# An antibody Fv against a DUF59 domain-containing protein

Target, a DUF59 domain-containing protein from Aquificota: MIKSKTTVDIIYEIQNKLNSANLPYKVKVDIGQAMEGADIGINVYIEGKRNWKLHEQINNIIQDVLEKENLIAYIEWHYEQENL

Starting Fv: VH: QVQLVQSGGEVKKPGASVKVSCKASGYTFTYYAISWVRQAPGQGLEWMGWINPRNGGTNYEQKFQGRVTMTTDTSTGTAYMELRSLTSDDTAVYYCARNWTANVLLPLYSLMEVWGQGTTVTVSS VL: DIQLTQSPDSLAVSLGERATINCKSSQSLLHESNGLTPLAWYQQKPGQPPKLLIYWASNRESGVPDRFSGSGSGTDFTLTISSLQAEDVAVYYCQQHLSGTATFGGGTKVDIK

Co-folded model of the target and the binder:
């Protein structure tokens, strides 16, 4: 049998691409809930302050992997709280 | 720079349809959803719906169900909103806006940071 | 359906004085899984599209002057302009983005007294 790509395989690929992108903050991805009819759920944890450029860099990496696999995701974003 | 440029203003008669375009540039079009928001003269903002350009998935506000069609042309990076069976109550400025996220069927995180310049649609006899 | 009620409908504030705008939600906007509160504030100057000022209740968008601040949690939210400037004459809208539809408040017009 040919082994199909699993959710774990997708998350691993995303994590590897994020690690290679030399982002200014550590970014961890994990399996989330596939809400609202999505194919896959993804949690994104950013150890850093929110900014629009960082958000776009991370989203672009994730969306590129999802598009190649023809997947629609429900993505939950977790930034460090600035107002604690 | 991320930019949304909309088609020019239109004057329509009651019962006609209007199709407004929104040309995106400066980002990967299929990675972000597009919302449509309108504003009647002297009134507040009214969300109409959004479209996911990757799969054409839409979510329309209940008020517009059956009268609105949102589409995209991914080859040109252009979003469209068509509103049918126009009445004078549809006279408004129509905006497109990019959402923060794509590939979500519901607009959780429907945060609109980049807006088009607006398209005035006037419906009069 | 989540309803947002803004108050006041309009206010006039002297240059350099504090302007305070309130937004009340019909239900809590706390997104429990990540601790965020998806409430945004937009500024709309005459003849222009809306501009995002504040997201997640209290976070200033890049390029927004620090005289703008957002606060609140649960159902009660405030936009504060600490020292009103002439260029701040606008209508201000709150917006929730927790539920399946984006809901705007009715708007608050801010003028110079």
């Amino acid at each position: 049998m040919i082994k199909s790509k699993t959710t774990v395989d997708i998350i691993y690929e995303i994590q590897n691409k994020l690690n290679s992108a030399n982002l200014p903050y550590k970014v961890k991805v994990d399996i989330g809930q596939a809400m609202e009819g999505a194919d896959i759920g993804i949690n994104v944890y950013i150890e850093g302050k929110r900014n629009w450029k960082l958000h776009e860099q991370i989203n672009n990496i994730i969306q590129d992997v999802l598009e190649k696999e023809n997947l629609i995701a429900y993505i939950e974003w977790h930034y460090e709280q600035e107002n604690l | 720079q991320v930019q949304l440029v909309q088609s020019g203003g239109e004057v329509k008669k009651p019962g006609a349809s209007v199709k407004v375009s929104c040309k995106a540039s400066g980002y990967t079009f299929t990675y972000y959803a597009i919302s449509w928001v309108r504003q009647a003269p002297g009134q507040g903002l009214e969300w109409m719906g959004w479209i996911n350009p990757r799969n054409g998935g839409t979510n329309y506000e209940q008020k517009f169900q059956g009268r609105v069609t949102m589409t995209t042309d991914t080859s040109t990076g252009t979003a469209y909103m068509e509103l049918r069976s126009l009445t004078s109550d549809d006279t408004a400025v129509y905006y497109c806006a990019r959402n923060w996220t794509a590939n979500v069927l519901l607009p959780l995180y429907s945060l609109m940071e980049v807006w088009g310049q607006g398209t005035t649609v006037t419906v009069s006899s | 359906d989540i309803q947002l009620t803004q108050s006041p409908d309009s206010l006039a504030v002297s240059l350099g004085e504090r302007a305070t705008i309130n937004c009340k939600s019909s239900q809590s906007l706390l997104h429990e899984s990540n601790g965020l509160t998806p409430l945004a504030w937009y500024q709309q100057k005459p003849g222009q599209p809306p501009k995002l000022l504040i997201y997640w209740a209290s976070n200033r968008e890049s390029g927004v002057p620090d005289r703008f601040s957002g606060s609140g949690s649960g159902t009660d939210f405030t936009l504060t302009i600490s020292s009103l400037q002439a260029e701040d004459v606008a209508v201000y809208y709150c917006q929730q983005h927790l539920s399946g539809t984006a809901t705007f408040g009715g708007g608050t017009k801010v003028d110079i007294k």

The site combined a target helix running from Trp52 to Glu67, a strand from Ile72 to Tyr79, and neighbouring loops carrying Glu36, Arg50 and Gln81. In the starting model, the heavy chain lay along the helix and reached the strand, while the light chain met the strand's far end and Arg50.

All structures and binding effects described here were predicted by computation, and none was measured in the laboratory. Each design was built on the incumbent, the best design up to that point, and compared with it. Numbering is sequential along each chain rather than following an antibody scheme, and residues without a chain label belong to the target.

## The two ends of the helix

Heavy-chain E113Q with light-chain S58G had an essentially neutral predicted effect, so the starting Fv remained the incumbent. Heavy-chain Glu113, in CDR-H3, had rested against the target's Trp52, and the glutamine kept that contact while adding a hydrogen bond. Light-chain Ser58 had no steady partner, and the glycine only grazed Leu84. Another hydrogen bond appeared between heavy-chain Thr101 and Asn59, but these additions brought no net advantage.

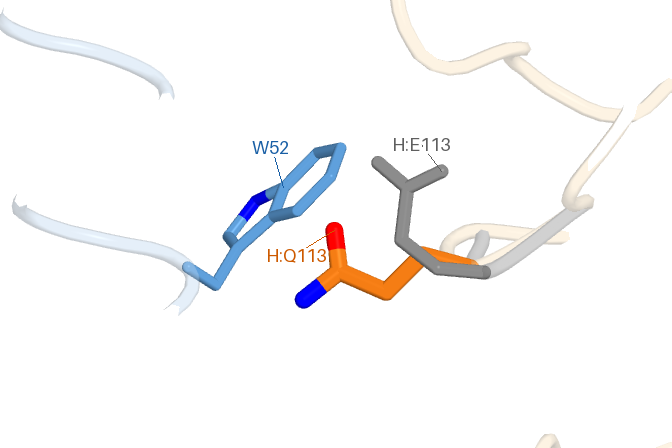
Heavy-chain E113Q beside the target's Trp52, with the old side chain gray, the new one orange and target residues blue. The close-ups each come from a single predicted structure, whose polar contacts are dashed; the text follows the consensus of the predictions, so the two can differ.

For heavy-chain T30S and Y31L, both in CDR-H1, the predicted effect was strongly negative. Heavy-chain Thr30 had hydrogen-bonded to Glu67, while heavy-chain Tyr31 lay across Asn60, Gln63 and Asp64 and hydrogen-bonded to the last of these. The variant could not be placed reliably on the target. Leucine may cover this stretch of helix less well than a flat ring, although the serine could also have contributed.

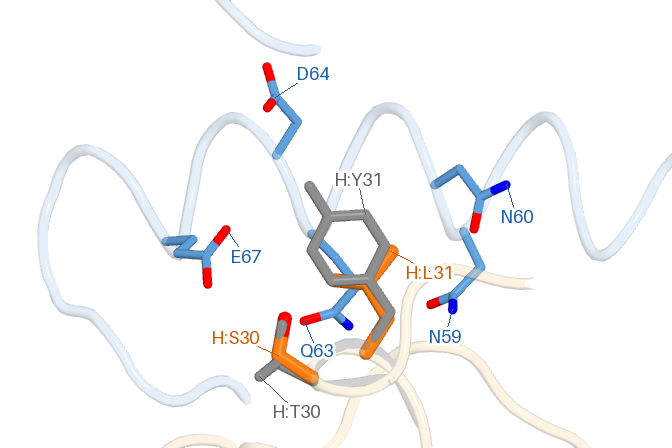
Heavy-chain Y31L and T30S, laid onto the earlier design's pose, with the target's Asn59, Asn60, Gln63, Asp64 and Glu67.

## The strand and the adjoining helix

Light-chain H31Y and S33Q came out negative in the prediction. Both original CDR-L1 residues had hydrogen-bonded to the target's Glu76. The tyrosine kept that bond and added one to Tyr74, but the glutamine only brushed Met35 and Glu76, and light-chain Asn34 lost its bond to the Trp77 backbone. Larger side chains may have unsettled the loop's fit along the strand, despite new heavy-chain hydrogen bonds to the helix.

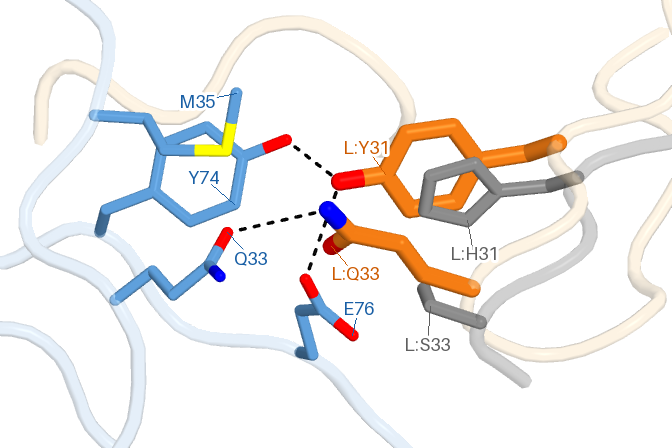
Light-chain S33Q and H31Y with the target's Gln33, Met35, Tyr74 and Glu76.

Pairing heavy-chain R54F with light-chain N34T had a large negative predicted effect. Heavy-chain Arg54, in CDR-H2, had lain against Glu67 and Ile72 and hydrogen-bonded to the Leu71 backbone. Light-chain Asn34 had bonded to the Trp77 backbone and leaned on His78. No dependable pose emerged. Phenylalanine cannot donate a hydrogen bond and threonine has less reach than asparagine, so either backbone attachment may have suffered.

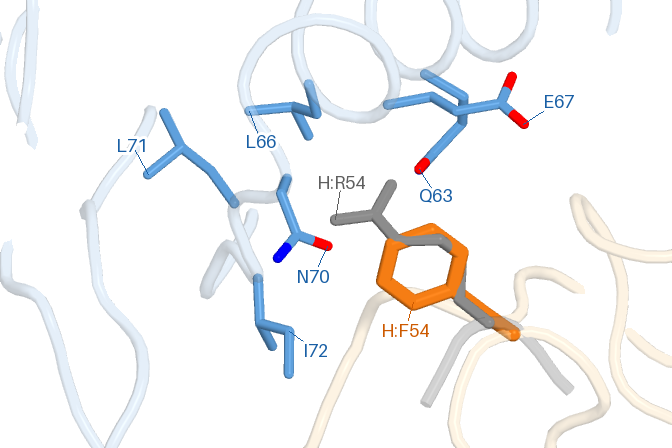
Heavy-chain R54F with the target's Gln63, Leu66, Glu67, Asn70, Leu71 and Ile72.

The predicted effect of heavy-chain Y31S with light-chain T37I was also strongly negative, and the binding mode became uncertain. Light-chain Thr37 had made no steady target contact, whereas heavy-chain Tyr31 had covered Asn60, Gln63 and Asp64. Serine retains a hydroxyl but little of that surface, making loss of the ring the likelier cause, though an indirect effect of the isoleucine was not excluded.

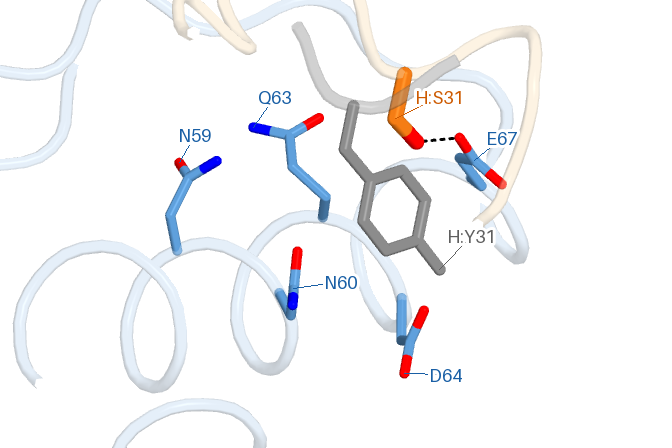
Heavy-chain Y31S with the target's Asn59, Asn60, Gln63, Asp64 and Glu67.

## CDR-H3 and the neighbouring light-chain surface

Heavy-chain T101W and light-chain G35I together had a negative predicted effect. In the incumbent, heavy-chain Thr101 had no steady partner and light-chain Gly35 only skimmed Gln81, so the old contacts explain little. The variant had no trustworthy pose. Tryptophan may have been too bulky, or isoleucine may have restricted a backbone turn that glycine allowed.

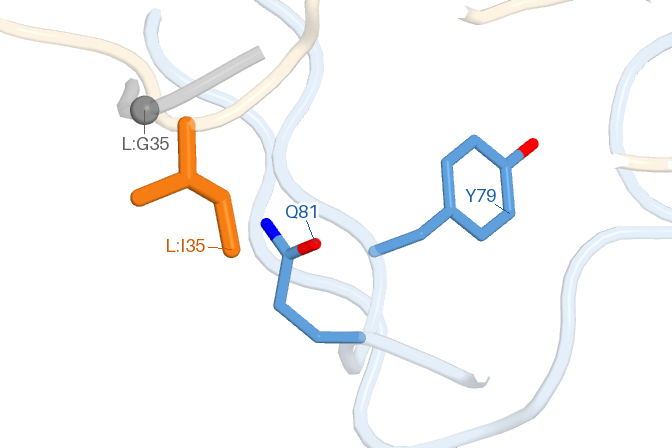
Light-chain G35I, laid onto the earlier design's pose, with the target's Tyr79 and Gln81.

With heavy-chain R98G and light-chain Y55I, the prediction was sharply negative. Heavy-chain Arg98 had formed a salt bridge with Glu56, and light-chain Tyr55, a framework residue, had lain against Arg50. The edits removed both a complementary charge and an aromatic face well suited to arginine. The resulting complex was too uncertain to show which mattered more.

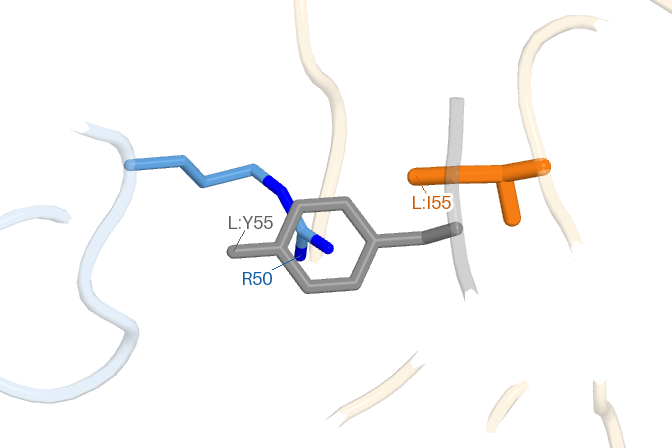
Light-chain Y55I beside the target's Arg50.

Heavy-chain L106M with light-chain L36I was about neutral in predicted effect and was not carried forward. Heavy-chain Leu106 had rested on Glu36, whereas the methionine hydrogen-bonded to it through its own backbone. Light-chain position 36 stayed marginal, near Trp77. Elsewhere, gains such as a salt bridge from light-chain Glu61 to Arg50 apparently balanced losses such as the bond from light-chain His31 to Glu76.

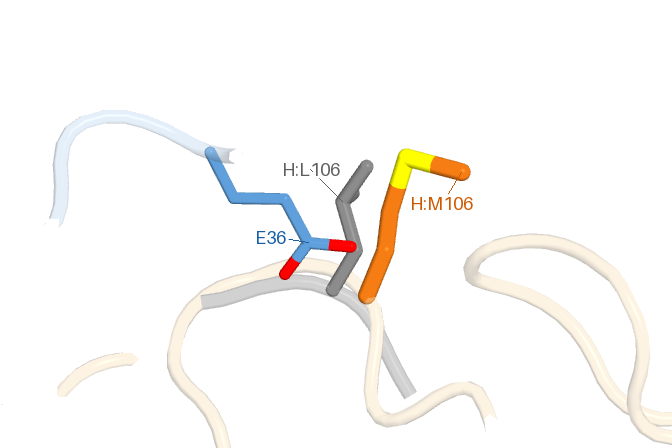
Heavy-chain L106M beside the target's Glu36.

## The far end of the strand

A negative predicted effect followed heavy-chain T101S with light-chain N34S. Neither threonine nor serine at heavy-chain position 101 made a steady contact. Light-chain Ser34, however, lost the asparagine's bond to the Trp77 backbone and only grazed Glu76, Trp77 and His78. Light-chain His31 also let go of Glu76, and heavy-chain Val104 of Tyr74. The pattern suggests a looser hold on the strand.

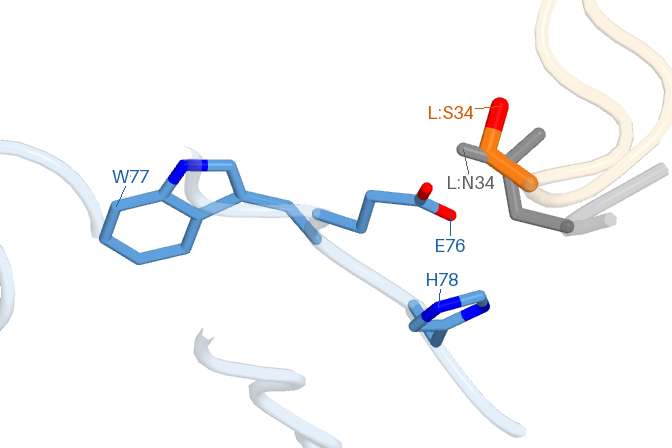
Light-chain N34S with the target's Glu76, Trp77 and His78.

Light-chain N59R and A102S had a positive predicted effect, and this design became the incumbent. Light-chain Asn59, in CDR-L2, had sat against Arg50. The longer arginine instead hydrogen-bonded to the Tyr79 backbone and lay along Gln81. Light-chain position 102, in CDR-L3, had no steady contact before or after, so the arginine is the more plausible contributor, although it was not tested alone.

The interface also rearranged. Heavy-chain Tyr31 gained a hydrogen bond to Glu67, heavy-chain Thr101 gained one to Asn59, and heavy-chain Asn103 switched from Gln63 to the Ile75 backbone. Light-chain His31 and Ser33 both released Glu76, so those bonds were evidently dispensable in this arrangement.

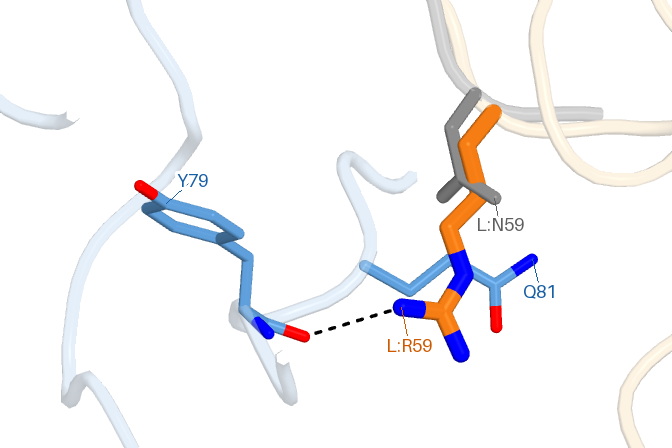
Light-chain N59R, with the old binder laid onto the new pose, beside the target's Tyr79 and Gln81.

## The helix face and its flanks

On this new background, heavy-chain R54L with light-chain N34R was strongly negative in the prediction and gave no reliable pose. Light-chain Asn34 by now only brushed Glu76, but heavy-chain Arg54 bonded to the backbones of Leu66 and Leu71 while lying against Glu67 and Ile72. Leucine offers a hydrophobic surface without those hydrogen-bond donors. That loss probably mattered, though the bulkier light-chain residue may have interfered too.

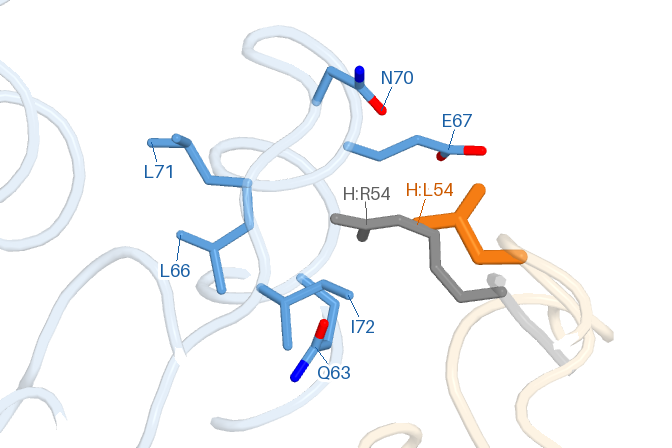
Heavy-chain R54L with the target's Gln63, Leu66, Glu67, Asn70, Leu71 and Ile72.

Heavy-chain Y31W and Y109I produced a large negative predicted effect. Heavy-chain Tyr31 had stretched along the helix from Asn59 to Glu67, and heavy-chain Tyr109 had lain against Glu76 and Trp77, bonding to the latter's backbone. The variant's placement was unresolved. Tryptophan may have been too large for the helix face, while isoleucine could supply neither the ring nor the hydroxyl at the strand.

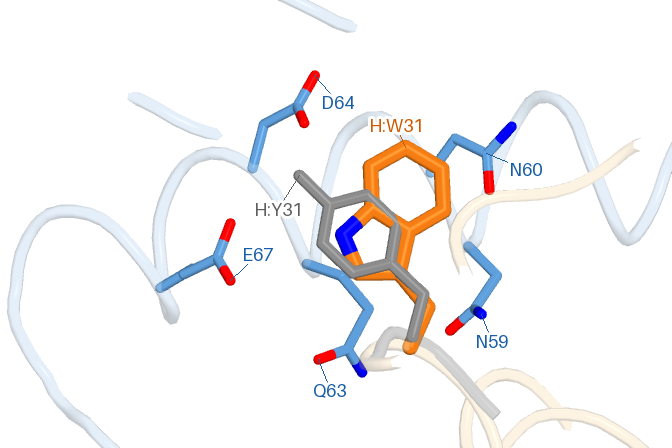
Heavy-chain Y31W, laid onto the earlier design's pose, with the target's Asn59, Asn60, Gln63, Asp64 and Glu67.

For heavy-chain Y31F with T101S, the predicted effect was positive, and both edits joined the incumbent. Phenylalanine gave up the tyrosine's hydrogen bonds to Asp64 and Glu67, yet still covered Asn60, Gln63, Asp64 and Glu67 and kept the backbone bond to Asn59. Set beside leucine, serine and tryptophan, this suggests that a six-membered ring mattered more than a hydroxyl.

Heavy-chain Ser101 kept the threonine's bond to Asn59 and added one to Gln63. The same edit had made no steady contact in the earlier, unfavorable pairing with light-chain N34S, so its value may depend on context. Neither edit can take sole credit.

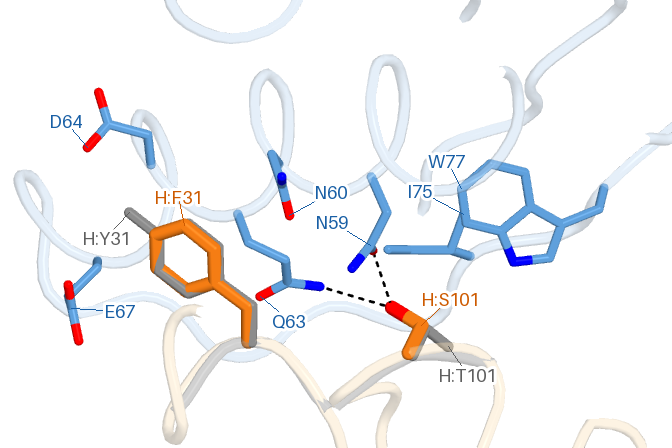
Heavy-chain Y31F and T101S with the target's Asn59, Asn60, Gln63, Asp64, Glu67, Ile75 and Trp77.

## Around Arg50 and Glu67

Combining heavy-chain T30R with light-chain Y55Q gave a strongly negative predicted effect. Locally both looked reasonable: the arginine replaced threonine's hydrogen bond to Glu67 with a salt bridge, and the glutamine hydrogen-bonded to Arg50 where tyrosine had lain against it. But the pose shifted. Heavy-chain Phe31 lost its contacts with Asn59 and Glu67, heavy-chain Arg54 left Ile72, and light-chain Arg59 came close to the like-charged Arg50. The new polar contacts apparently did not pay for the disturbed fit.

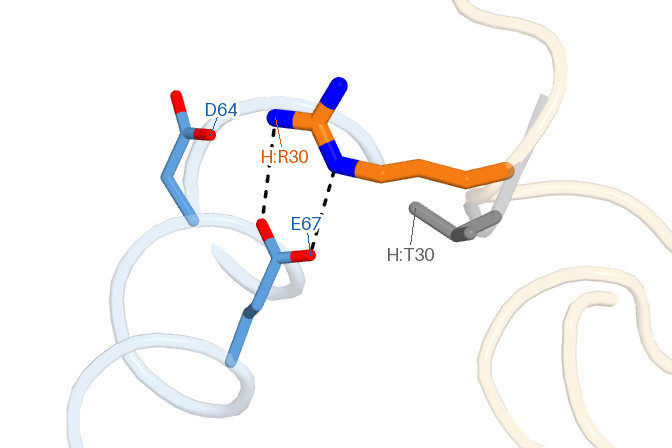
Heavy-chain T30R with the target's Asp64 and Glu67.

Heavy-chain W100Y with light-chain S62L was likewise strongly negative in the prediction, leaving no credible pose. Heavy-chain Trp100 had rested against Arg50 and His55, with a backbone hydrogen bond to the histidine, and light-chain Ser62 had sat against Asn51. Tyrosine may have filled the tryptophan's space poorly, or leucine may have crowded the polar target loop.

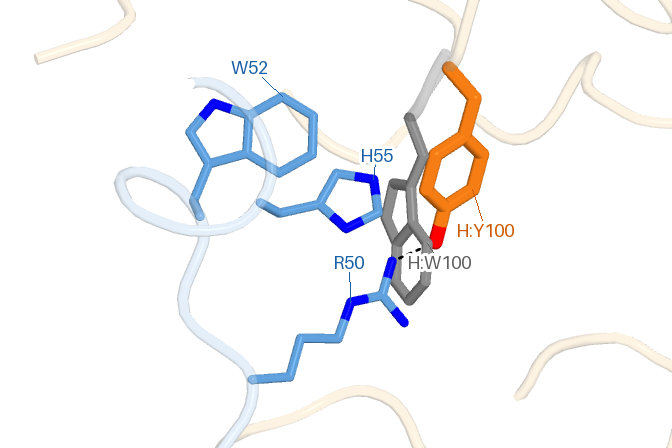
Heavy-chain W100Y with the target's Arg50, Trp52 and His55.

The predicted effect of heavy-chain Y32L and R54Y was heavily negative. Heavy-chain Tyr32 had lain against Asn59 and hydrogen-bonded to it and to Asn60, bonds that a leucine side chain cannot make. Tyrosine at heavy-chain position 54 can donate a hydrogen bond, but lacks the charge and flexibility of the arginine that had reached past Glu67 to the Leu71 backbone. Without a dependable pose, these remain inferences.

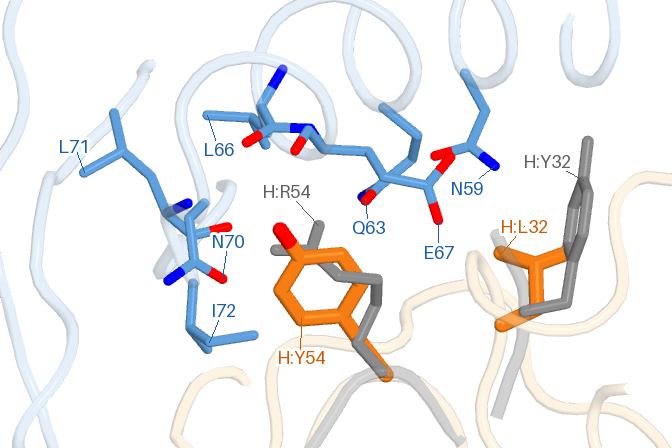
Heavy-chain R54Y and Y32L, laid onto the earlier design's pose, with the target's Asn59, Gln63, Leu66, Glu67, Asn70, Leu71 and Ile72.

Heavy-chain T30K with R54Y also had a large negative predicted effect and an uncertain binding mode. Both original residues had engaged Glu67, the threonine by hydrogen bonding and the arginine by lying alongside it. Offering lysine to that acidic residue did not compensate for replacing them. Every design that replaced heavy-chain Arg54 fared much worse, although each carried a second edit.

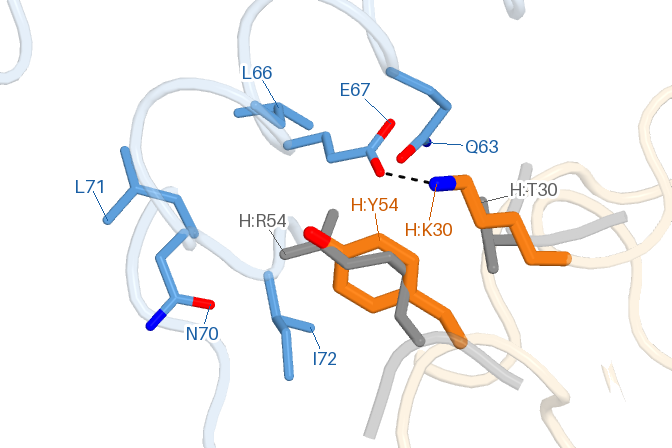
Heavy-chain R54Y and T30K with the target's Gln63, Leu66, Glu67, Asn70, Leu71 and Ile72.

## What the target wants

The best design carried heavy-chain Y31F and T101S with light-chain N59R and A102S. Its modelled interface was confident, and its predicted binding was far better than that of the starting Fv.

Final Fv: VH: QVQLVQSGGEVKKPGASVKVSCKASGYTFTFYAISWVRQAPGQGLEWMGWINPRNGGTNYEQKFQGRVTMTTDTSTGTAYMELRSLTSDDTAVYYCARNWSANVLLPLYSLMEVWGQGTTVTVSS VL: DIQLTQSPDSLAVSLGERATINCKSSQSLLHESNGLTPLAWYQQKPGQPPKLLIYWASRRESGVPDRFSGSGSGTDFTLTISSLQAEDVAVYYCQQHLSGTSTFGGGTKVDIK

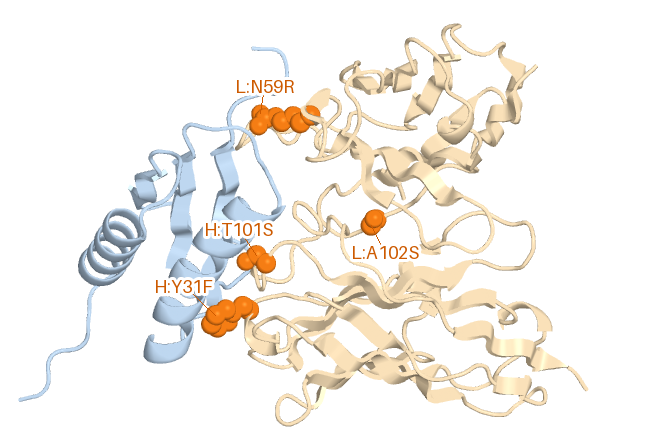
The whole final complex, with the target pale blue, the binder pale orange and side chains that differ from the start shown as orange spheres.

Along the helix, the predictions favor phenylalanine at heavy-chain position 31, flanked by heavy-chain Thr30 bonding to Glu67 and heavy-chain Tyr32 bonding to Asn59 and Asn60. They also favor a small hydroxyl side chain at heavy-chain position 101, and arginines at heavy-chain positions 54 and 98 for the Leu71 backbone and Glu56, respectively.

Around Arg50, the preferred model used aromatic surfaces from heavy-chain Trp100 and light-chain Tyr55, with salt bridges from heavy-chain Glu113 and light-chain Glu61. Along the strand, heavy-chain Asn103 and Val104 bonded to the target backbone, heavy-chain Tyr109 covered Glu76 and Trp77, and light-chain Arg59 reached Tyr79 and Gln81.

Because the edits came in pairs, individual preferences remain inferences. The predictions argue against replacing heavy-chain Arg54 with hydrophobic or aromatic residues, putting long basic side chains at heavy-chain position 30, straying from a six-membered ring at heavy-chain position 31, or removing the aromatics around Arg50. They favor preserving the overall fit over adding a hydrogen bond or salt bridge at its expense.